Engineer: The target is a bacterial methylmalonyl-CoA mutase family protein.

Target sequence: MKKYKKILLAKMGLDCHDTGIVTMAQLLRDAGFEVIYLGLHNTPEKVLRIAQDEDVSVIGISFLSGQHLVQMKKLMDLINQSQDKFIVLAGGVIPKEDIPKLLNLGVARVFGPGTMSSEIAGFIQGTL

Starting nanobody sequence: QVQLVQSGGGLVQAGGSLRLSCAASVRDATVKVMGWYRQAPGKQRELVADINDKGETYYADSGKGRFTISRDNAKNTVYLQMNRLKPEDTAVYYCHALYLGPRWLNAWGQGTQVTVSS

Analyst: All structures and outcomes here are computed estimates, unconfirmed by experiment.

Engineer: The first trial makes p.Trp104His and p.Asn106Ile in the binder's CDR3. Trp104 touches target Lys85, Ile87 and Thr127, while Asn106 hydrogen-bonds to the backbone of target Leu103 and Val107. What happens?

Analyst: Computed binding goes down sharply, and no reliable pose emerges. Histidine offers less packing surface and isoleucine's side chain cannot hydrogen-bond, so either could be responsible.

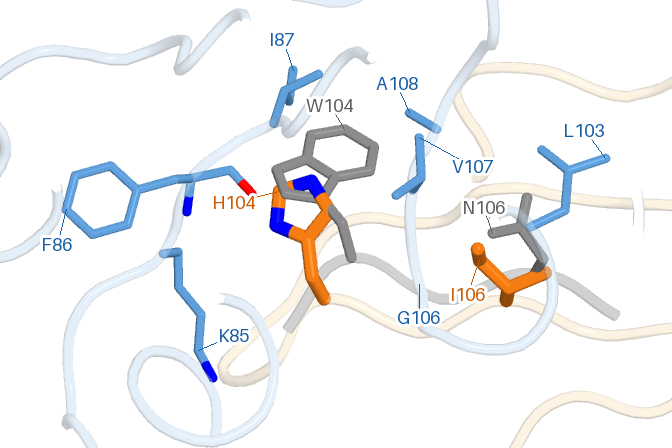
Mutations p.Trp104His and p.Asn106Ile near target Lys85, Ile87 and Leu103, with old side chains gray, new ones orange and target residues blue. Throughout, dashed lines are the polar contacts of just the one model drawn; a bond that most other predictions lack is treated as absent in the text.

Engineer: What about p.Asp50Leu in CDR2, with p.Pro102Tyr and p.Arg103Tyr in CDR3? Asp50 forms a salt bridge with target Arg109, Pro102 grazes target Lys85, and Arg103 hydrogen-bonds to target Asn80.

Analyst: That comes out far behind in the prediction, with its placement uncertain. Leucine cannot keep the salt bridge, and the tyrosines may crowd the loop.

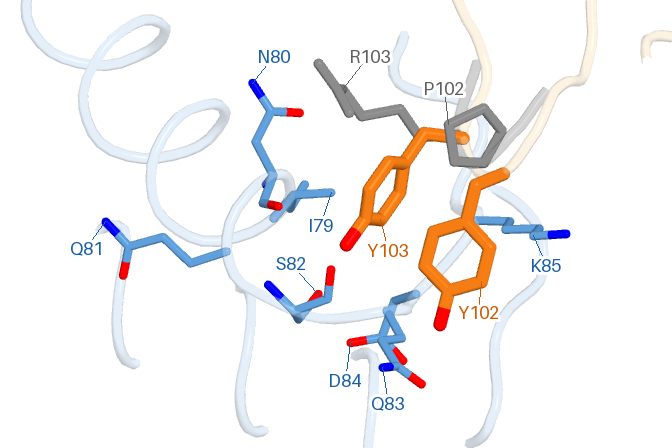
Mutations p.Arg103Tyr and p.Pro102Tyr, overlaid on the earlier pose near target Asn80 and Lys85.

Engineer: Next come p.Lys32Arg in CDR1, and p.Leu98Phe and p.Arg103Asn in CDR3. The old residues contact target Thr127, Ala108 and Asn80, respectively.

Analyst: The modelled interface deteriorates badly, leaving no trustworthy contacts to read. Phenylalanine might be too bulky beside target Ala108, or asparagine too short to reach.

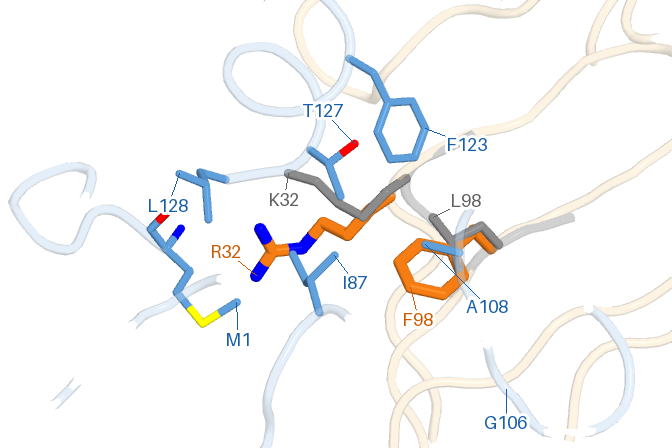
Mutations p.Leu98Phe and p.Lys32Arg near target Ala108, Phe123 and Thr127.

Engineer: And p.Tyr58Leu in CDR2, with p.Pro102Glu and p.Asn106His? Tyr58 rests against target Glu119, Pro102 skims target Lys85, and Asn106 holds the target backbone.

Analyst: Far behind in the prediction, without a settled pose. Histidine may not reproduce asparagine's hydrogen-bond geometry, though the other mutations could contribute.

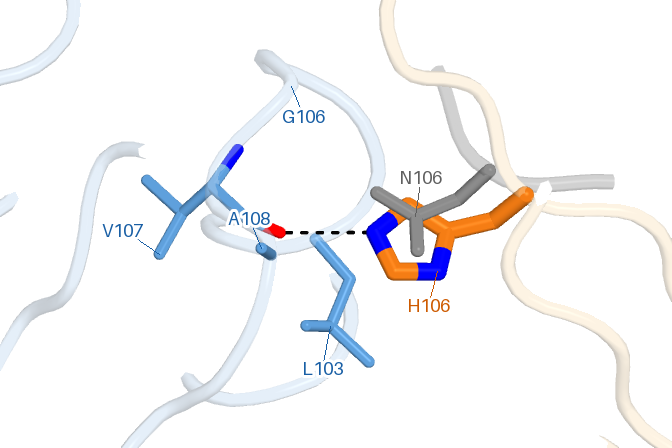
Mutation p.Asn106His near target Leu103 and Val107.

Engineer: Now take p.Tyr58Arg, p.Pro102Ser and p.Arg103Lys, at the positions facing target Glu119, Lys85 and Asn80.

Analyst: Computed binding goes up, and this replaces the starting design as the baseline. Lys103 lies against target Asn80 and hydrogen-bonds to the backbone of target Ile79, Ser82 and Asp84. Its ammonium group probably suits the carbonyls exposed where that helix ends. Ser102 makes little contact, while Arg58 leans on target Arg109 despite their like charges.

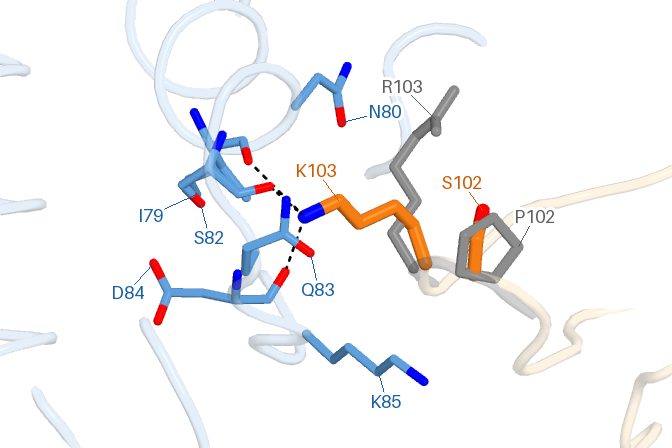
Mutations p.Arg103Lys and p.Pro102Ser near target Ile79, Ser82, Asp84 and Lys85.

Engineer: Suppose p.Arg58Tyr and p.Lys103Arg reverse the changes beside target Arg109 and that helix end, alongside p.Asp28Asn at a CDR1 position without steady contact.

Analyst: It comes out behind in the prediction. Tyr58 returns to target Glu119, and Arg103 bonds to target Asn80 in place of the backbone network. That suggests Lys103, Arg58 or both contribute to the earlier gain.

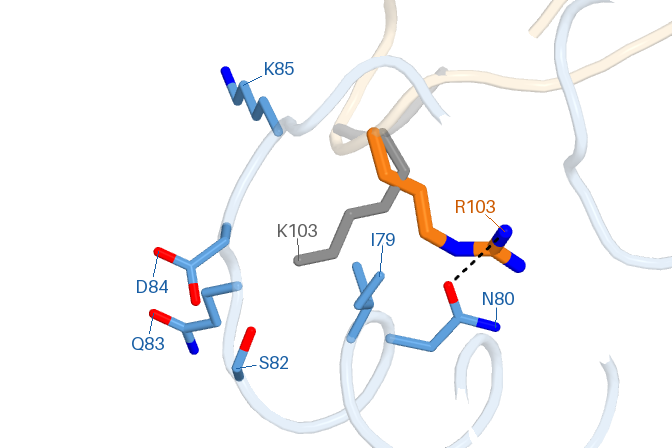
Mutation p.Lys103Arg near target Asn80, Ser82 and Asp84.

Engineer: How do p.Leu100Asp and p.Leu105Arg fare in CDR3? Leu100 sits against target Lys85, and Leu105 has no lasting partner.

Analyst: The modelled interface improves, so both join the baseline. Asp100 forms a salt bridge with target Lys85, and Arg105 hydrogen-bonds to target Asn80. The backbone of binder Gly101 also bonds to that lysine, while binder Trp104 trades its hydrogen bond there for packing. Polar partners seem to suit this patch better than leucines.

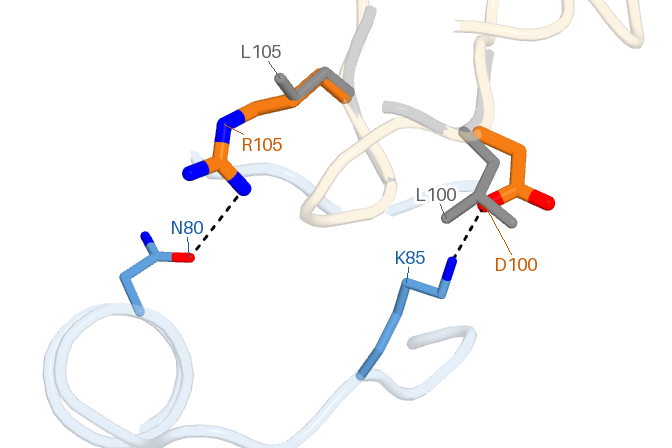
Mutations p.Leu100Asp and p.Leu105Arg near target Asn80 and Lys85.

Engineer: Then p.Asn52Asp in CDR2, with p.Leu98Lys? Asn52 brushes target Gly126, and Leu98 nestles against target Ala108 and Phe123.

Analyst: Computed binding goes down steeply, and the binder finds no convincing position. Burying a charge against that hydrophobic patch is a plausible cause.

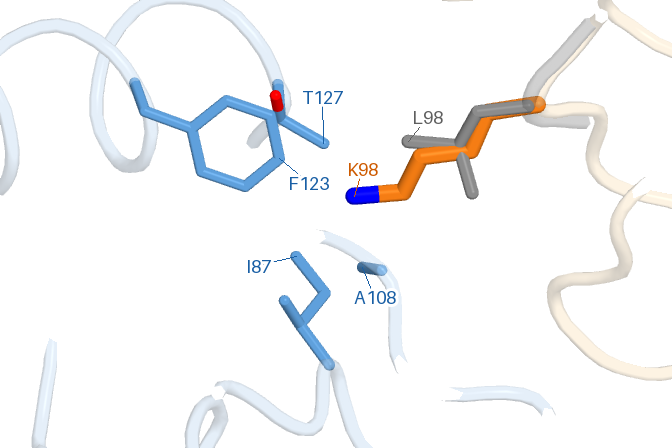
Mutation p.Leu98Lys, overlaid on the earlier pose near target Ala108 and Phe123.

Engineer: Consider p.Arg58Met, p.Leu98Phe and p.Trp104Arg. Arg58 adjoins target Arg109, Leu98 covers that same patch, and Trp104 spans target Lys85, Ile87 and Thr127.

Analyst: This trial lands far behind in the prediction, its pose unresolved. Arginine at 104 puts positive charge near target Lys85 and probably sacrifices aromatic packing, while Phe98 may again be too large.

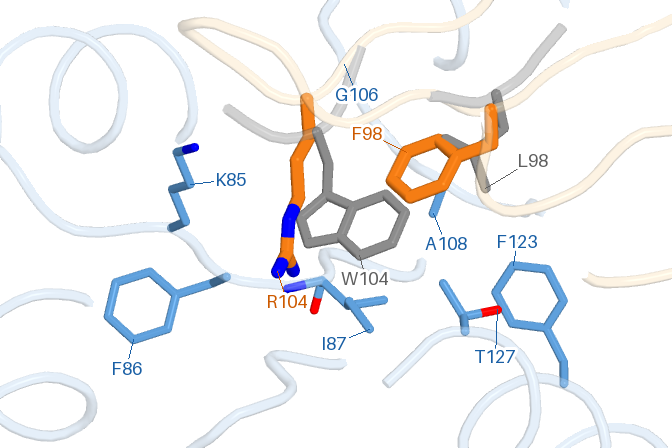
Mutations p.Trp104Arg and p.Leu98Phe near target Lys85, Ile87 and Phe123.

Engineer: What of p.Val31Ile, p.Trp104Tyr and p.Asn106Thr? Val31 in CDR1 lacks steady contact, Trp104 packs around target Ile87, and Asn106 bonds to target Leu103 and Val107.

Analyst: The modelled interface deteriorates greatly. Tyr104 touches target Lys85, Phe86 and Ile87 but misses Thr127, and Thr106 keeps only the backbone bond to target Leu103. These smaller side chains may lack the reach, and new CDR2 contacts evidently do not compensate.

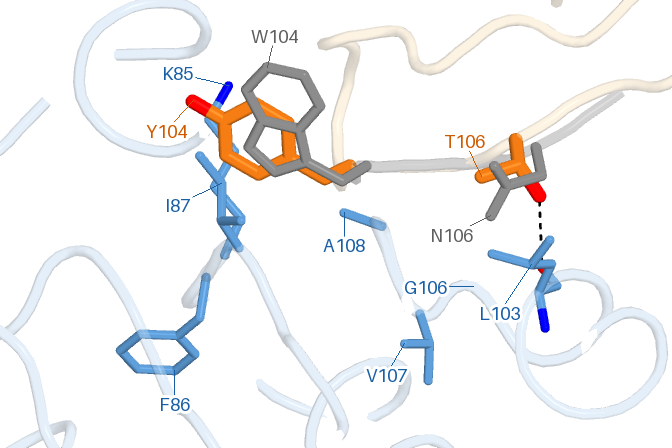
Mutations p.Trp104Tyr and p.Asn106Thr near target Phe86, Ile87 and Leu103.

Engineer: Next are p.Asp50Gln, p.Trp104Ile and p.Arg105Leu. The old residues supply the salt bridge to target Arg109, packing on target Ile87 and a hydrogen bond to target Asn80.

Analyst: Computed binding goes far down, with no dependable pose. Removing a charge pair, a broad ring and a hydrogen-bond donor together probably costs too much.

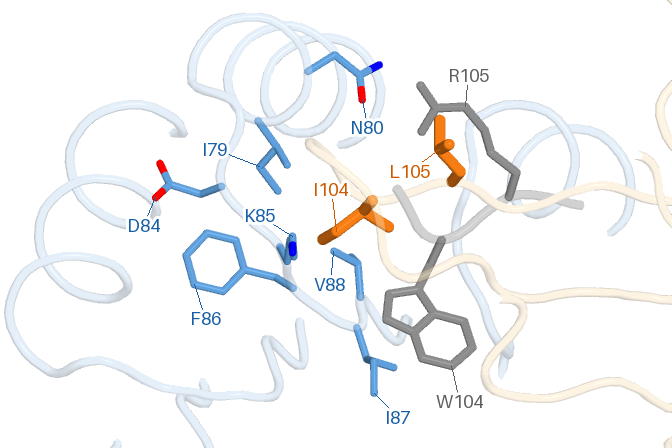
Mutations p.Trp104Ile and p.Arg105Leu near target Asn80, Lys85 and Ile87.

Engineer: And p.Asp50Lys, p.Asn52Tyr and p.Leu98Phe? Asp50 pairs with target Arg109, Asn52 grazes target Gly126, and Leu98 meets target Ala108 and Phe123.

Analyst: In the prediction it comes out far behind and cannot be placed reliably. Lys50 would likely repel target Arg109. Phe98 appears in another large loss, though never on its own.

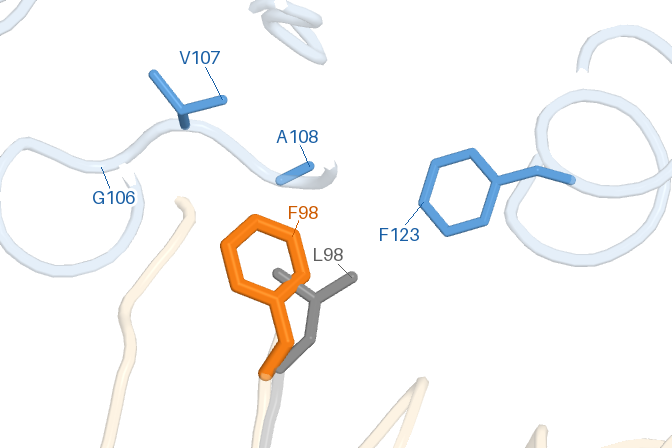
Mutation p.Leu98Phe, overlaid on the earlier pose near target Ala108 and Phe123.

Engineer: What about p.Val33Leu in CDR1, with p.Lys54Asn and p.Glu56Asp in CDR2? Val33 only just reaches target Arg109, Lys54 skims target Gln125 and Gly126, and Glu56 has no steady partner.

Analyst: It comes out ahead in the prediction and becomes the baseline. Leu33 packs against target Thr127, Asn54 hydrogen-bonds to the backbone of target Gly126, and Asp56 stays free. Binder Asn52 gains a hydrogen bond to target Thr127, while binder Lys32 and Trp104 shift to target Leu128. Together, the mutations appear to fit the target's C-terminal end more closely.

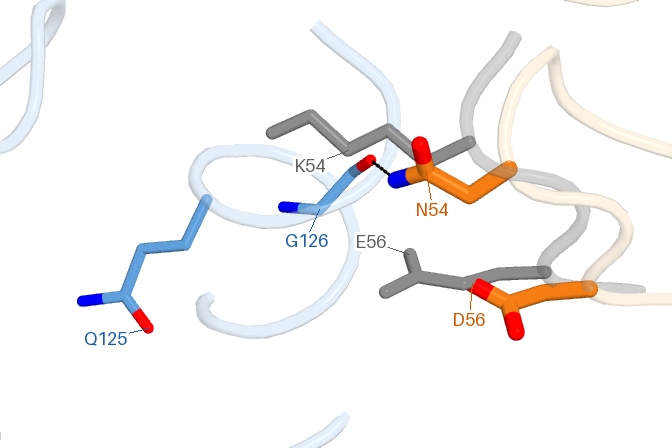
Mutations p.Lys54Asn and p.Glu56Asp near target Gln125 and Gly126.

Engineer: Now p.Asn52His, p.Lys103Tyr and p.Trp104Tyr. Asn52 bonds to target Thr127, Lys103 caps the target helix, and Trp104 contacts target Lys85, Ile87 and Leu128.

Analyst: The modelled interface deteriorates severely. His52 and Tyr104 both pack and hydrogen-bond around target Thr127, but Tyr103 merely rests on target Gln83. Losing the lysine's backbone bonds may be the main cost, though binder Leu33 and Asn54 also lose their contacts.

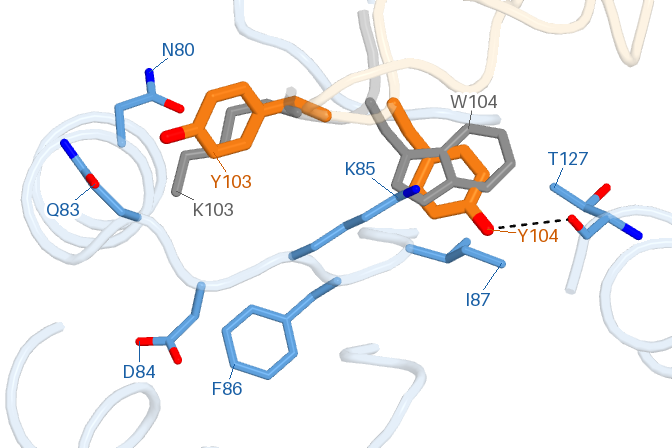
Mutations p.Trp104Tyr and p.Lys103Tyr near target Gln83, Ile87 and Thr127.

Engineer: How about p.Leu33Gly and p.Arg58Lys? Leu33 touches target Thr127, and Arg58 sits near target Arg109.

Analyst: Computed binding goes down a long way. Lys58 gains a salt bridge to target Glu119, but Gly33 makes no steady contact, and binder Lys32 and Asn52 let go of the target's C-terminal end. Leucine may support that whole cluster.

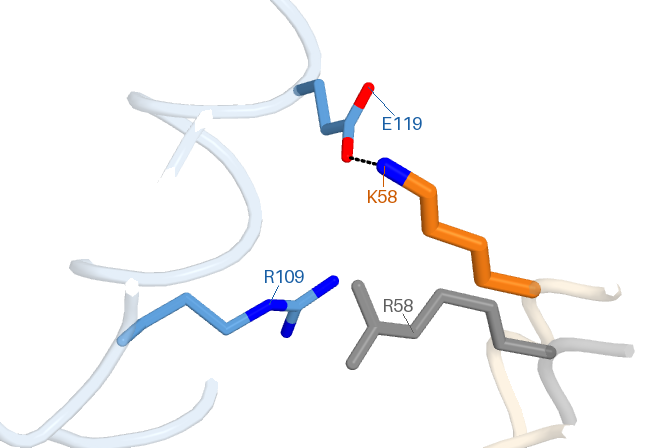
Mutation p.Arg58Lys near target Arg109 and Glu119.

Engineer: Take p.Asp53Asn, p.Asp100Phe and p.Ser102Glu. Asp53 in CDR2 has no stable contact, Asp100 pairs with target Lys85, and Ser102 brushes that lysine.

Analyst: That comes out behind in the prediction. Phe100 packs against target Lys85, but the salt bridge goes, as do that lysine's contacts with binder Gly101 and Trp104. Asn53 and Glu102 add no contacts, so position 100 is the likeliest cause.

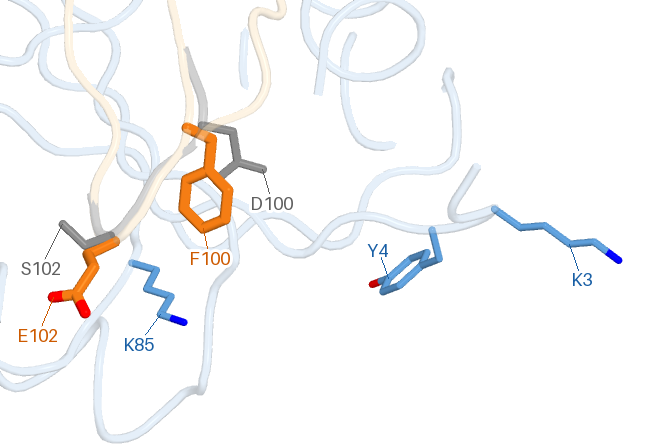
Mutations p.Asp100Phe and p.Ser102Glu near target Tyr4 and Lys85.

Engineer: And p.Asp50Tyr with p.Ser102Thr? Asp50 has its salt bridge to target Arg109, and Ser102 lightly touches target Lys85.

Analyst: The modelled interface deteriorates markedly. Tyr50 packs and hydrogen-bonds with target Arg109, while Thr102 remains peripheral. A bulky neutral ring seems a poor substitute for the charge, and the hold of binder Leu33 and Asn52 on target Thr127 also loosens.

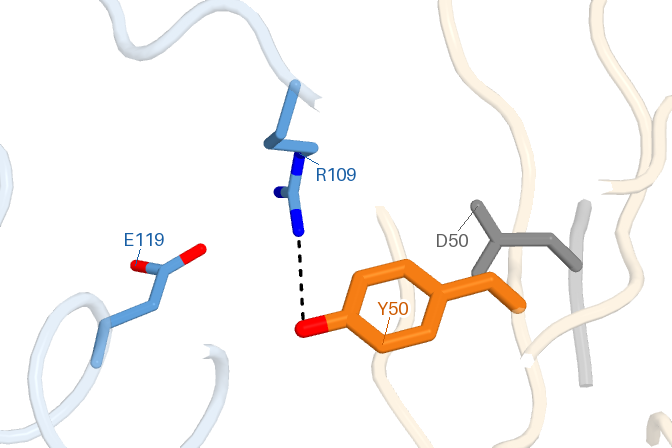
Mutation p.Asp50Tyr near target Arg109 and Glu119.

Engineer: What do p.Lys103Arg and p.Asn106Ser do? Both old residues bond to target backbone, the lysine at the helix end and the asparagine at target Leu103 and Val107.

Analyst: Computed binding goes down substantially. Arg103 bonds to the backbone of target Asn80, Ser82 and Asp84, whereas Ser106 only touches target Leu103. Serine is probably too short to keep asparagine's bonds, although its effect is not isolated.

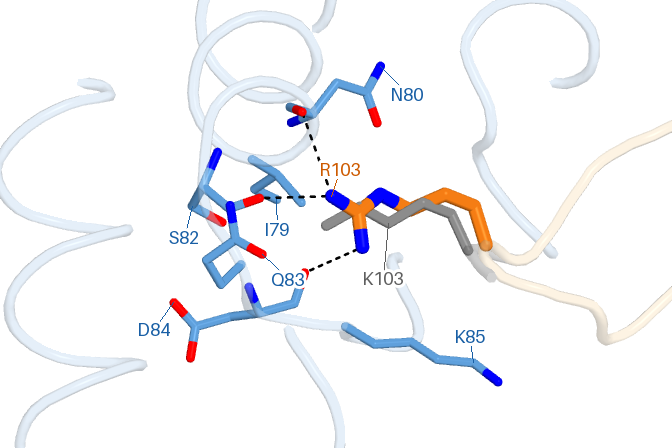
Mutation p.Lys103Arg near target Asn80, Ser82 and Asp84.

Engineer: Which design is best overall?

Analyst: The baseline carrying p.Val33Leu, p.Lys54Asn, p.Glu56Asp, p.Tyr58Arg, p.Leu100Asp, p.Pro102Ser, p.Arg103Lys and p.Leu105Arg. It comes out far ahead of the start in the prediction, with a confidently modelled interface.

Final sequence: QVQLVQSGGGLVQAGGSLRLSCAASVRDATVKLMGWYRQAPGKQRELVADINDNGDTRYADSGKGRFTISRDNAKNTVYLQMNRLKPEDTAVYYCHALYDGSKWRNAWGQGTQVTVSS

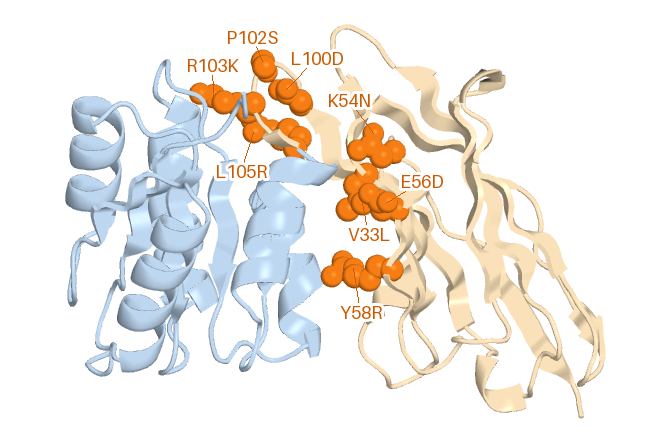
The whole final complex, with the target pale blue, the binder pale orange and side chains that differ from the start as orange spheres.

Engineer: So what does this target want from a binder?

Analyst: The mutations come in groups, so individual preferences are inferred. In CDR3, the predictions favor Leu98 against target Ala108 and Phe123, the broad Trp104 ring over target Ile87, and Lys103 and Asn106 donating hydrogen bonds to exposed target backbone. They favor acidic Asp50 and Asp100 opposite target Arg109 and Lys85, with Arg105 reaching target Asn80. At the target's C-terminal end, they prefer packing from binder Leu33 and hydrogen bonds from binder Asn52 and Asn54. The unchanged framework residues Gln44, Arg45 and Trp108 cover the helix around target Pro100.

The predictions disfavor designs that remove those acids, put charge or extra bulk at binder position 98, strip the side chain from 33, or replace Trp104 or Asn106, even with similar residues.